# Side-chain swaps in a minibinder for a thioesterase-like domain

The starting design is an 84-residue minibinder that lays its first strand along an exposed strand of its target, a fluoroacetyl-CoA-specific thioesterase-like domain-containing protein from Actinomycetota.

Target sequence: MTVETGMRGEATLVVTEADTACALGSGDIDVLGTPRLIALCEEATMAALVGSLEANSSSVGMRIRVDHLQPTPVGAQVSAEATLEKIDGRRLTFTVSVSDSGGLVAAGKITRVLIDRDKFMGKCCSTN

Starting design: GSSEYGSTFEAAGPYPLDLDEFSDESIEKVKEVAKKYADYFDSVELDEDNGFFAVAQDGLFTEEQDKAYDKLFDEIDKIEEEEN

Predicted structure:
């Protein structure tokens, strides 16, 4: 495991009608929905970890706190950046921010937890 | 709804634990941690059958709750480390 603080990742989205709060069912306005924005932030945290985990290791989201500060219309591009700020055992805490051409759109923190892929899938996908 | 902008999204998900690798004594220690922090949150529970430790809270964490959350999982991590 070669995970270090200071690692960074990015993810970018051009907002489509499918990404709006209306389309996602999280509101009734045709702007970028918070659920899609959160997914973009998580994509950035995953990008920060690319190539740093062992083959059978992965991570899952444990905690999210993100302030969604500005609306983004369909057709606009948003970019999320994630920086790994703290490592506590298996817990990885990122700062995240999202920007568009007008500036800051969102900011917050995401905690991911390192897992063994097979063990995690065994606990959540076992039936009976 | 209010999730478009001008609001804070906060969610706390479960912490996976490989409980089949824990002794019965260590499982009891995890349950004691849950009891120790129970009054800070709406709920703090160990799902023994599925191996998840979960903290649930409606609304935003206060600063005290943020500190308790971190300490709680530091204690869980310590118990897990003792099993290995």
């Amino acid at each position: 495991m070669t995970v270090e603080t200071g690692m960074r990742g990015e993810a970018t989205l051009v907002v489509t009608e499918a990404d709006t709060a209306c389309a996602l069912g999280s509101g009734d306005i045709d702007v970028l929905g918070t659920p899609r924005l959160i997914a973009l932030c998580e994509e950035a945290t995953m990008a920060a970890l690319v190539g740093s985990l062992e083959a059978n290791s992965s991570s899952v989201g444990m905690r999210i706190r993100v302030d969604h500060l500005q609306p983004t219309p369909v057709g606009a591009q948003v970019s999320a950046e994630a920086t790994l700020e703290k490592i506590d055992g298996r817990r990885l805490t990122f700062t995240v921010s999202v920007s568009d051409s007008g500036g800051l759109v969102a900011a917050g923190k995401i905690t991911r937890v390192l897992i063994d892929r097979d063990k995690f899938m065994g606990k959540c996908c076992s039936t009976n | 709804g209010s999730s478009e902008y001008g609001s804070t999204f906060e969610a706390a998900g479960p912490y996976p634990l490989d409980l089949d690798e824990f002794s019965d004594e260590s499982i009891e220690k995890v349950k004691e941690v849950a009891k120790k922090y129970a009054d800070y949150f709406d709920s703090v529970e160990l799902d023994e059958d599925n191996g998840f430790f979960a903290v649930a809270q409606d609304g935003l964490f206060t600063e005290e709750q943020d500190k308790a959350y971190d300490k709680l999982f530091d204690e869980i991590d310590k118990i897990e480390e003792e099993e290995n």

Backbone hydrogen bonds join the binder to the target's Met62, Ile64, Val66 and His68. The following binder loop reaches the target helix bearing Lys119, Phe120 and Lys123, while the binder's second helix faces target Arg63, Arg90 and Arg91.

All structures here are computer models, and every binding outcome is predicted from them rather than measured. Each variant makes one swap in the incumbent, the best design so far.

## p.Phe52Leu

Can leucine replace binder Phe52, which rests against target Phe120 and Lys123? The swap is predicted to be harmful. Leu52 finds no lasting contact, and binder Pro16 loses its packing against Lys123. Leucine probably lacks the ring's reach and broad face.

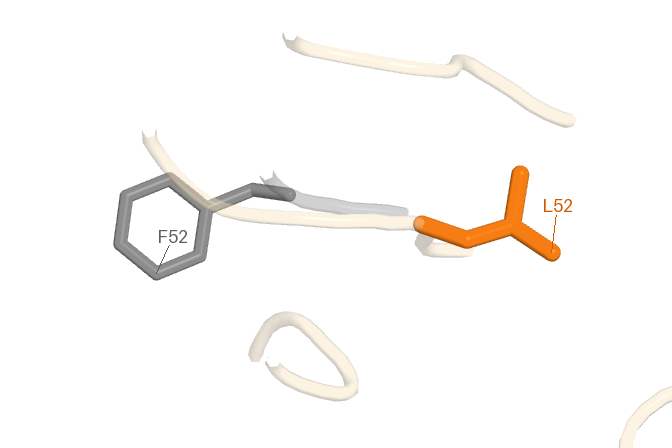
The site of p.Phe52Leu, with the old binder overlaid on the new pose and the old side chain gray, the new orange and target residues blue, though none is near enough to appear here. Only one of the repeated predictions is pictured each time, with dashes for its possible hydrogen bonds; the text goes by what most predictions agree on, which may be fewer bonds.

## p.Glu10Asp

Binder Glu10 forms salt bridges with target Arg63 and Arg65 and leans on the latter. What does a shorter acid do? Predicted affinity is higher, and this variant becomes the incumbent. Asp10 makes the same contacts, so they do not explain the gain. Perhaps a shorter side chain gives up less freedom when it binds.

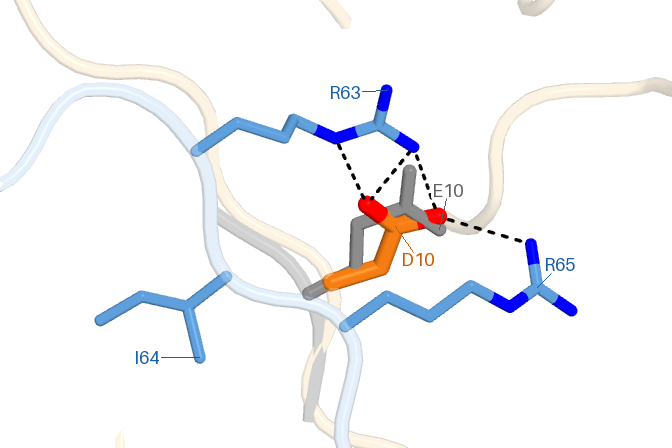
The p.Glu10Asp swap beside target Arg63, Ile64 and Arg65.

## p.Ser7Gly

Does binder Ser7, paired through its backbone with target His68, need a side chain? Removing it is predicted to be harmless, though no improvement. Gly7 keeps the hydrogen bond, suggesting that the backbone does the work.

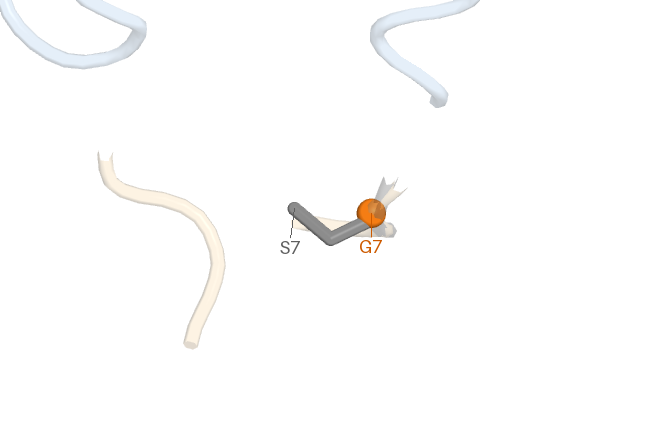
The p.Ser7Gly swap, with no target residue close enough to show.

## p.Leu60Lys

Binder Leu60 only grazes target Arg65. How does lysine fare there? Predicted affinity is about the same. Lys60 has no stable target contact, and binder Phe61 loses its backbone hydrogen bond to Arg65. Neither that bond nor the leucine seems essential.

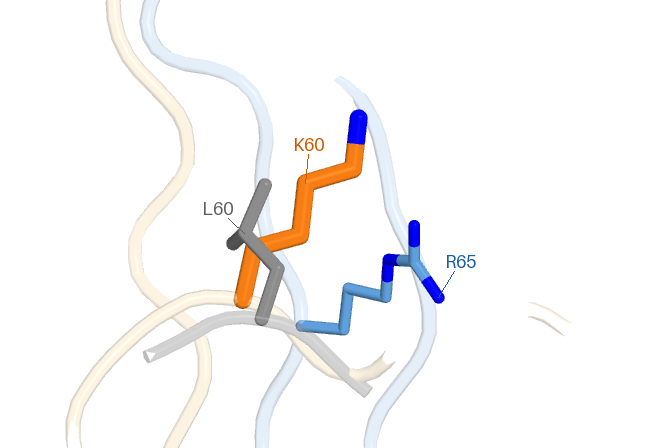
The p.Leu60Lys swap near target Arg65.

## p.Ser2Tyr

What happens when binder Ser2, which just brushes target Ser26, becomes tyrosine? The variant performs like the incumbent in silico. Tyr2 settles against target Pro35, but a contact so near a presumably mobile chain end may be worth little.

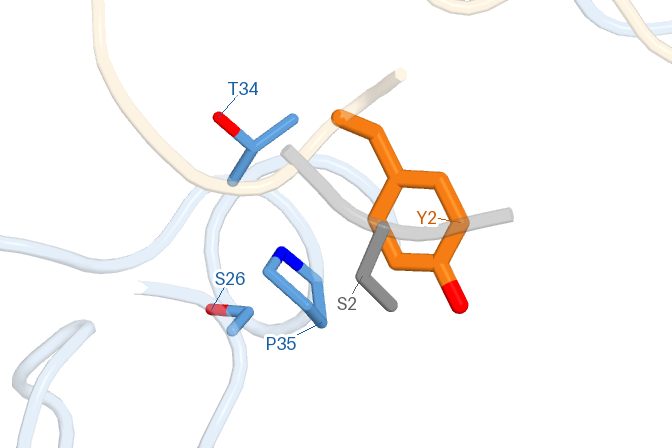
The p.Ser2Tyr swap with target Ser26, Thr34 and Pro35.

## p.Pro16Met

Binder Pro16 nestles against target Val113, Ile115, Phe120 and Lys123, and its backbone bonds to Arg90. How does flexible methionine compare? It is predicted to impair binding. Met16 keeps the backbone bond and touches target Lys119, Phe120 and Lys123, but leaves Val113 and Ile115.

Binder Leu17 and Asp18 lose their polar links to Lys123, and Glu21 its bridge to Lys119, although binder Ser3 gains a bond to target Ser26 and binder Asp20 a bridge to Lys123. Proline probably both fills the hydrophobic patch and shapes the loop.

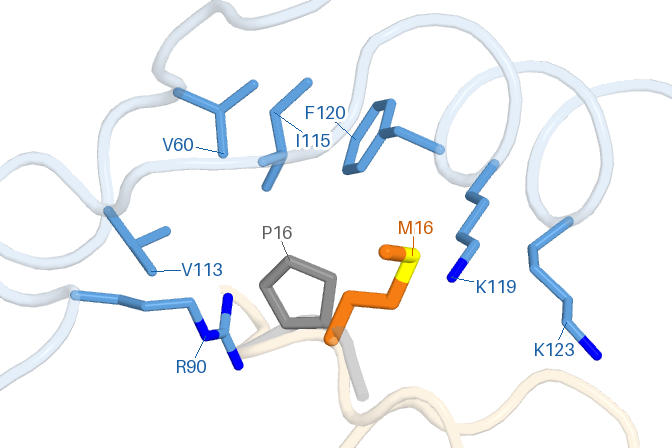
The p.Pro16Met swap among target Val60, Arg90, Val113, Ile115, Lys119, Phe120 and Lys123.

## p.Ala12Leu

Binder Ala12 sits in faint contact with target Met62 and Arg63. What does a larger hydrophobic group do? The variant underperforms in silico. Leu12 presses on Arg63 and binder Phe9 gains contact with target Thr34, but binder Asp10 and Phe61 lose their polar links to target Arg65. The bulk may disturb the arrangement around these arginines.

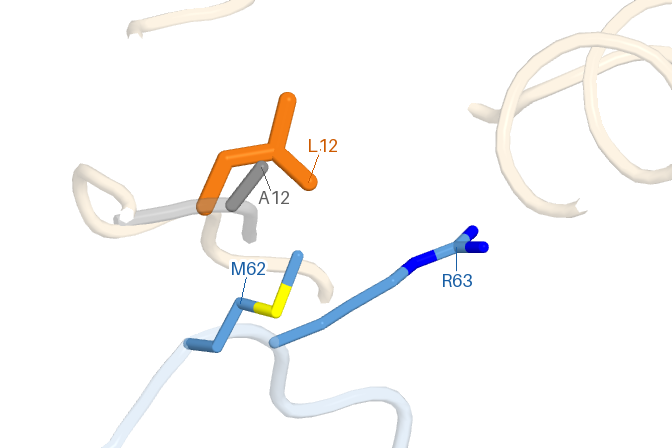
The p.Ala12Leu swap beside target Met62 and Arg63.

## p.Asp10Gln

Can a neutral amide stand in for binder Asp10, which bridges target Arg63 and Arg65? This variant is expected to be a weaker binder. Gln10 merely skims target Arg63, Ile64 and Arg65, while binder Phe9 picks up target Thr34. Since glutamine is about as long as the original glutamate, which made the bridges, the missing charge is the likely cause.

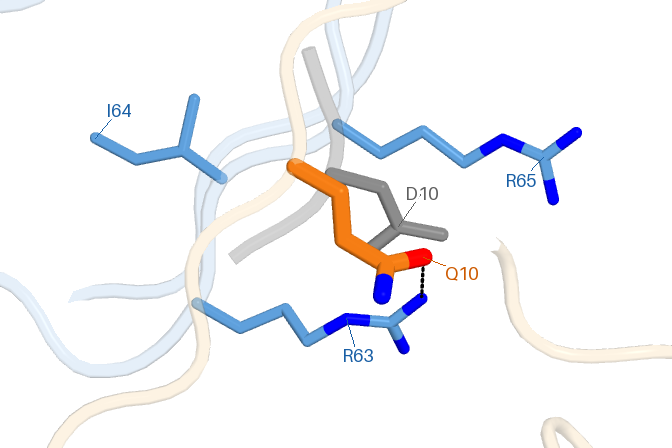
The p.Asp10Gln swap with target Arg63, Ile64 and Arg65.

## p.Phe61Glu

Binder Phe61 lies against target Arg63, and its backbone bonds to Arg65. How does an acid do near these arginines? Predicted affinity is much lower. Glu61 holds no target contact, binder Asp18 loses its packing on target Lys119, and binder Gly51 loses a backbone bond to target Lys123. Such distant changes suggest that the ring also supports the binder's fold or seating.

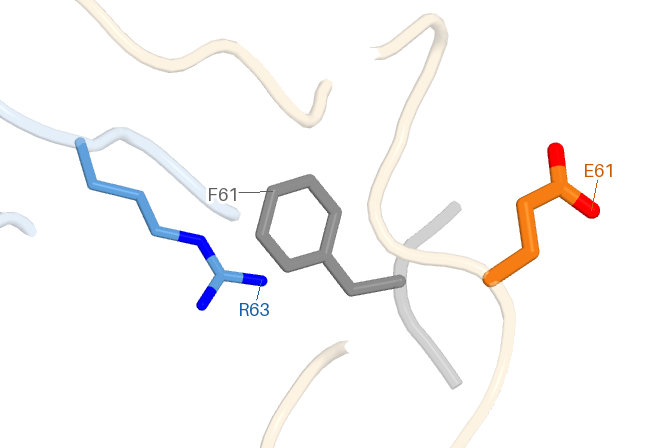
The p.Phe61Glu swap near target Arg63.

## p.Asp10Arg

What if binder Asp10, the partner of target Arg63 and Arg65, gives way to a positive residue? The swap is predicted to be very harmful. The model yields no reliable placement, so new contacts cannot be described. Repulsion between arginines would fit the pattern here, with acids favored over the amide and the base faring worst.

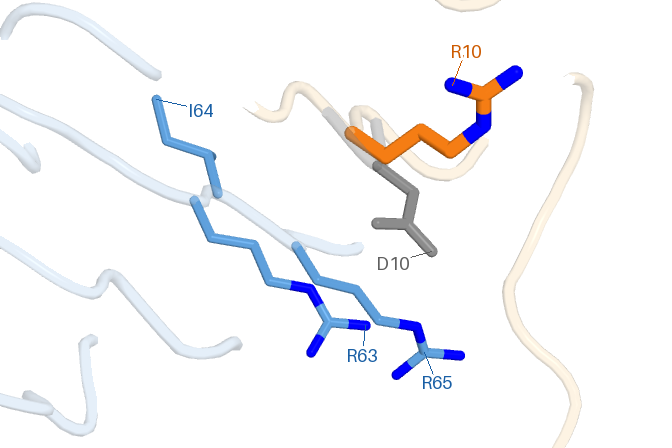
The p.Asp10Arg swap with target Arg63, Ile64 and Arg65.

## p.Asp77Arg

Binder Asp77 forms a salt bridge with target Arg91. What does reversing this charge do? Predicted affinity is essentially unchanged. Arg77 gives up the bridge and lies against target Asp88 and Gly89. That contact may compensate, and binder Asp74 remains available to Arg91.

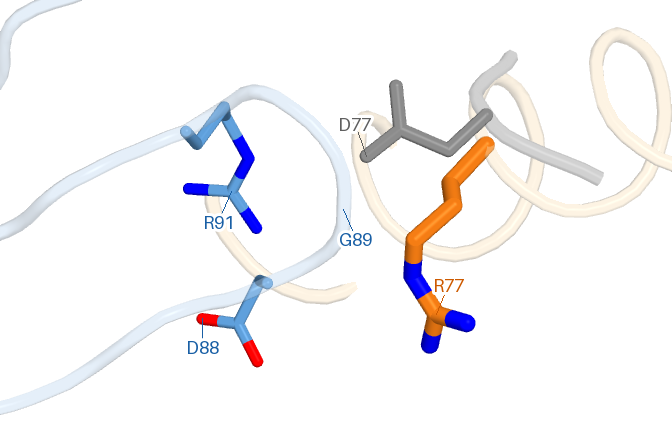
The p.Asp77Arg swap near target Asp88, Gly89 and Arg91.

## p.Leu17Trp

Binder Leu17 meets target Lys123 through a backbone hydrogen bond. How does tryptophan fit? The variant underperforms badly in silico. Trp17 keeps that bond and binder Asp20 gains a bridge to Lys123, but binder Pro16 and Gly51 lose their hold on that lysine, and binder Phe52 leaves target Phe120. The large ring probably displaces its neighbors.

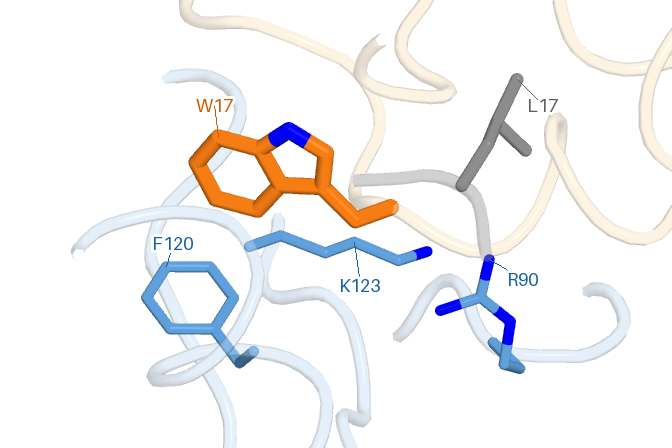
The p.Leu17Trp swap with target Arg90, Phe120 and Lys123.

## p.Gly13Phe

Binder Gly13 pairs through its backbone with target Met62. What does adding a ring do? It is predicted to improve binding, and this variant becomes the incumbent, with Asp10 retained. Phe13 preserves the hydrogen bond and covers target Gly61, Met62 and Ile64. It likely buries nonpolar surface that glycine leaves open, and phenylalanine also suits strands better.

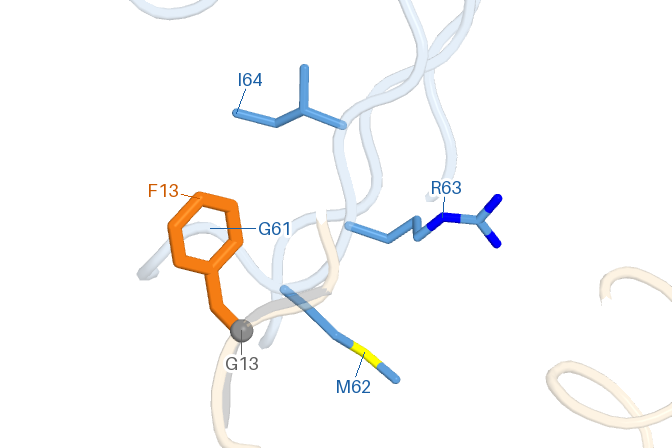
The p.Gly13Phe swap beside target Gly61, Met62, Arg63 and Ile64.

## p.Lys67Ala

Binder Lys67, in the second helix, has no persistent target contact. Does trimming it matter? The swap is predicted to be neutral. Ala67 likewise stays clear of the target, and alanine generally sits well in helices.

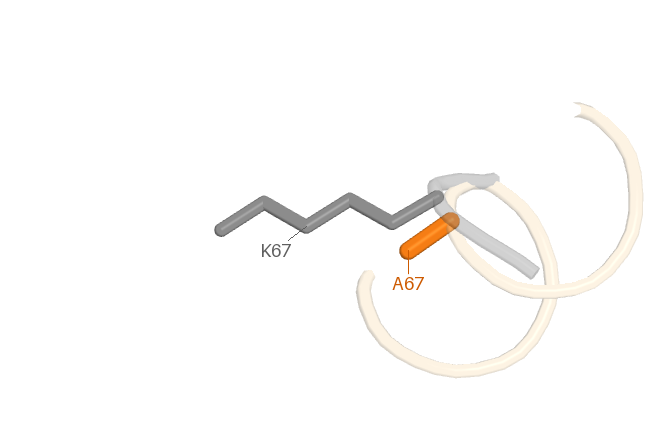
The p.Lys67Ala swap, with no target residue within drawing range.

## p.Ala11Gln

What does glutamine do in place of binder Ala11, whose backbone pairs with target Ile64? Predicted binding stays about level. Gln11 keeps the pairing and adds nothing, so its side chain is apparently accommodated without being used.

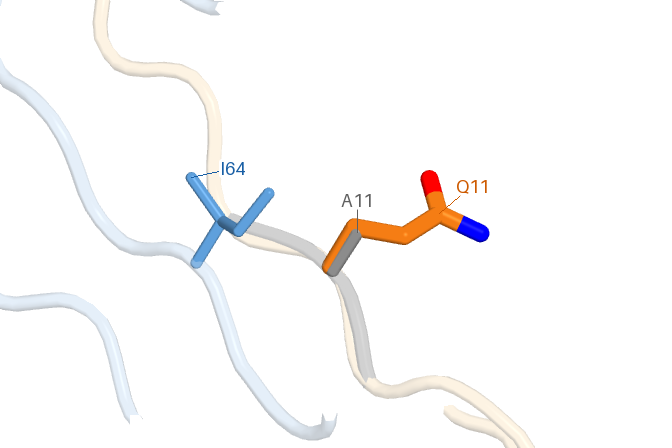
The p.Ala11Gln swap next to target Ile64.

## p.Tyr5Met

Binder Tyr5 rests on target His68, Gln70 and Pro71. Must it be aromatic? Methionine is predicted to be harmless, with no gain. Met5 touches the same residues, suggesting that a flexible nonpolar chain covers them adequately.

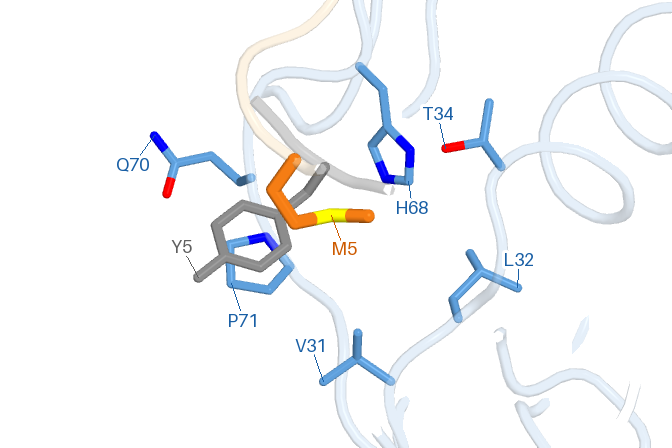
The p.Tyr5Met swap with target His68, Gln70, Pro71 and their neighbors.

## p.Glu4His

Binder Glu4 bonds through its backbone to target Thr34 and sits near the like charge of target Asp28. What does histidine change? The variant matches the incumbent in silico. His4 keeps the bond and removes the like-charge pairing, whose cost may be small in an exposed loop.

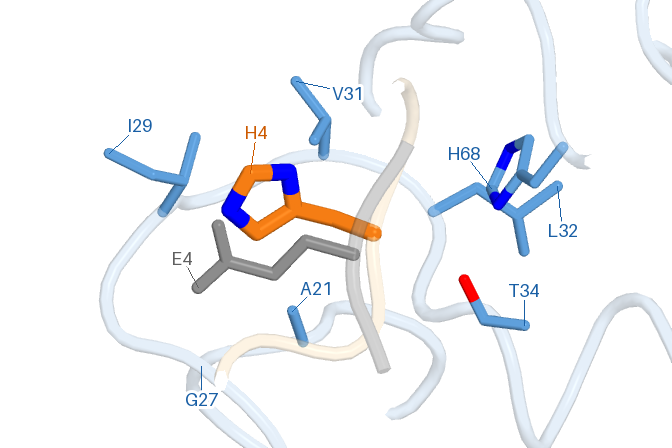
The p.Glu4His swap with target Ala21, Val31, Thr34, His68 and their neighbors.

## The resulting design

The best design carries p.Glu10Asp and p.Gly13Phe. It is expected to be a much stronger binder than the starting design, and its interface is modeled with confidence.

Final sequence: GSSEYGSTFDAAFPYPLDLDEFSDESIEKVKEVAKKYADYFDSVELDEDNGFFAVAQDGLFTEEQDKAYDKLFDEIDKIEEEEN

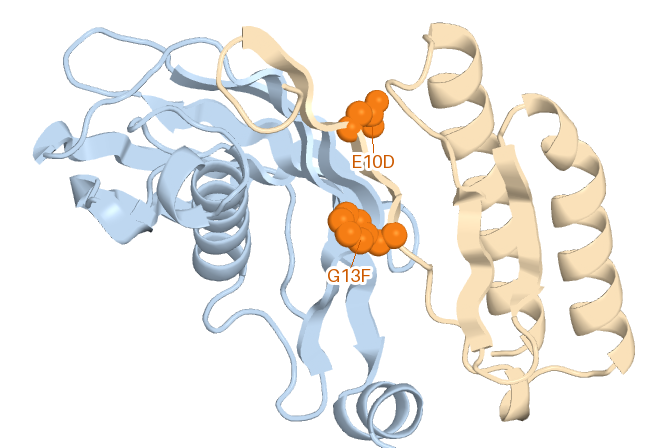
The whole final complex, with the target pale blue, the binder pale orange and the side chains changed by p.Glu10Asp and p.Gly13Phe as orange spheres.

## What this target wants

The predictions favor a binder strand paired with the target from Met62 to His68. On that strand, they favor an acid at position 10, preferably aspartate, facing target Arg63 and Arg65, and phenylalanine at 13 over target Gly61, Met62 and Ile64. Small alanine is preferred to leucine at binder position 12.

Beyond the strand, the models favor keeping binder Pro16 on the patch around target Val113 and Ile115, Phe52 against target Phe120 and Lys123, and Phe61 against target Arg63. Binder positions 2, 4, 5, 7, 11, 60, 67 and 77 each tolerate the one swap tried, without predicted gain.

The predictions argue against an amide at binder position 10, methionine at 16 and leucine at 52. They argue most strongly against a positive charge at 10, tryptophan's bulk at 17 and an acid in place of the ring at 61.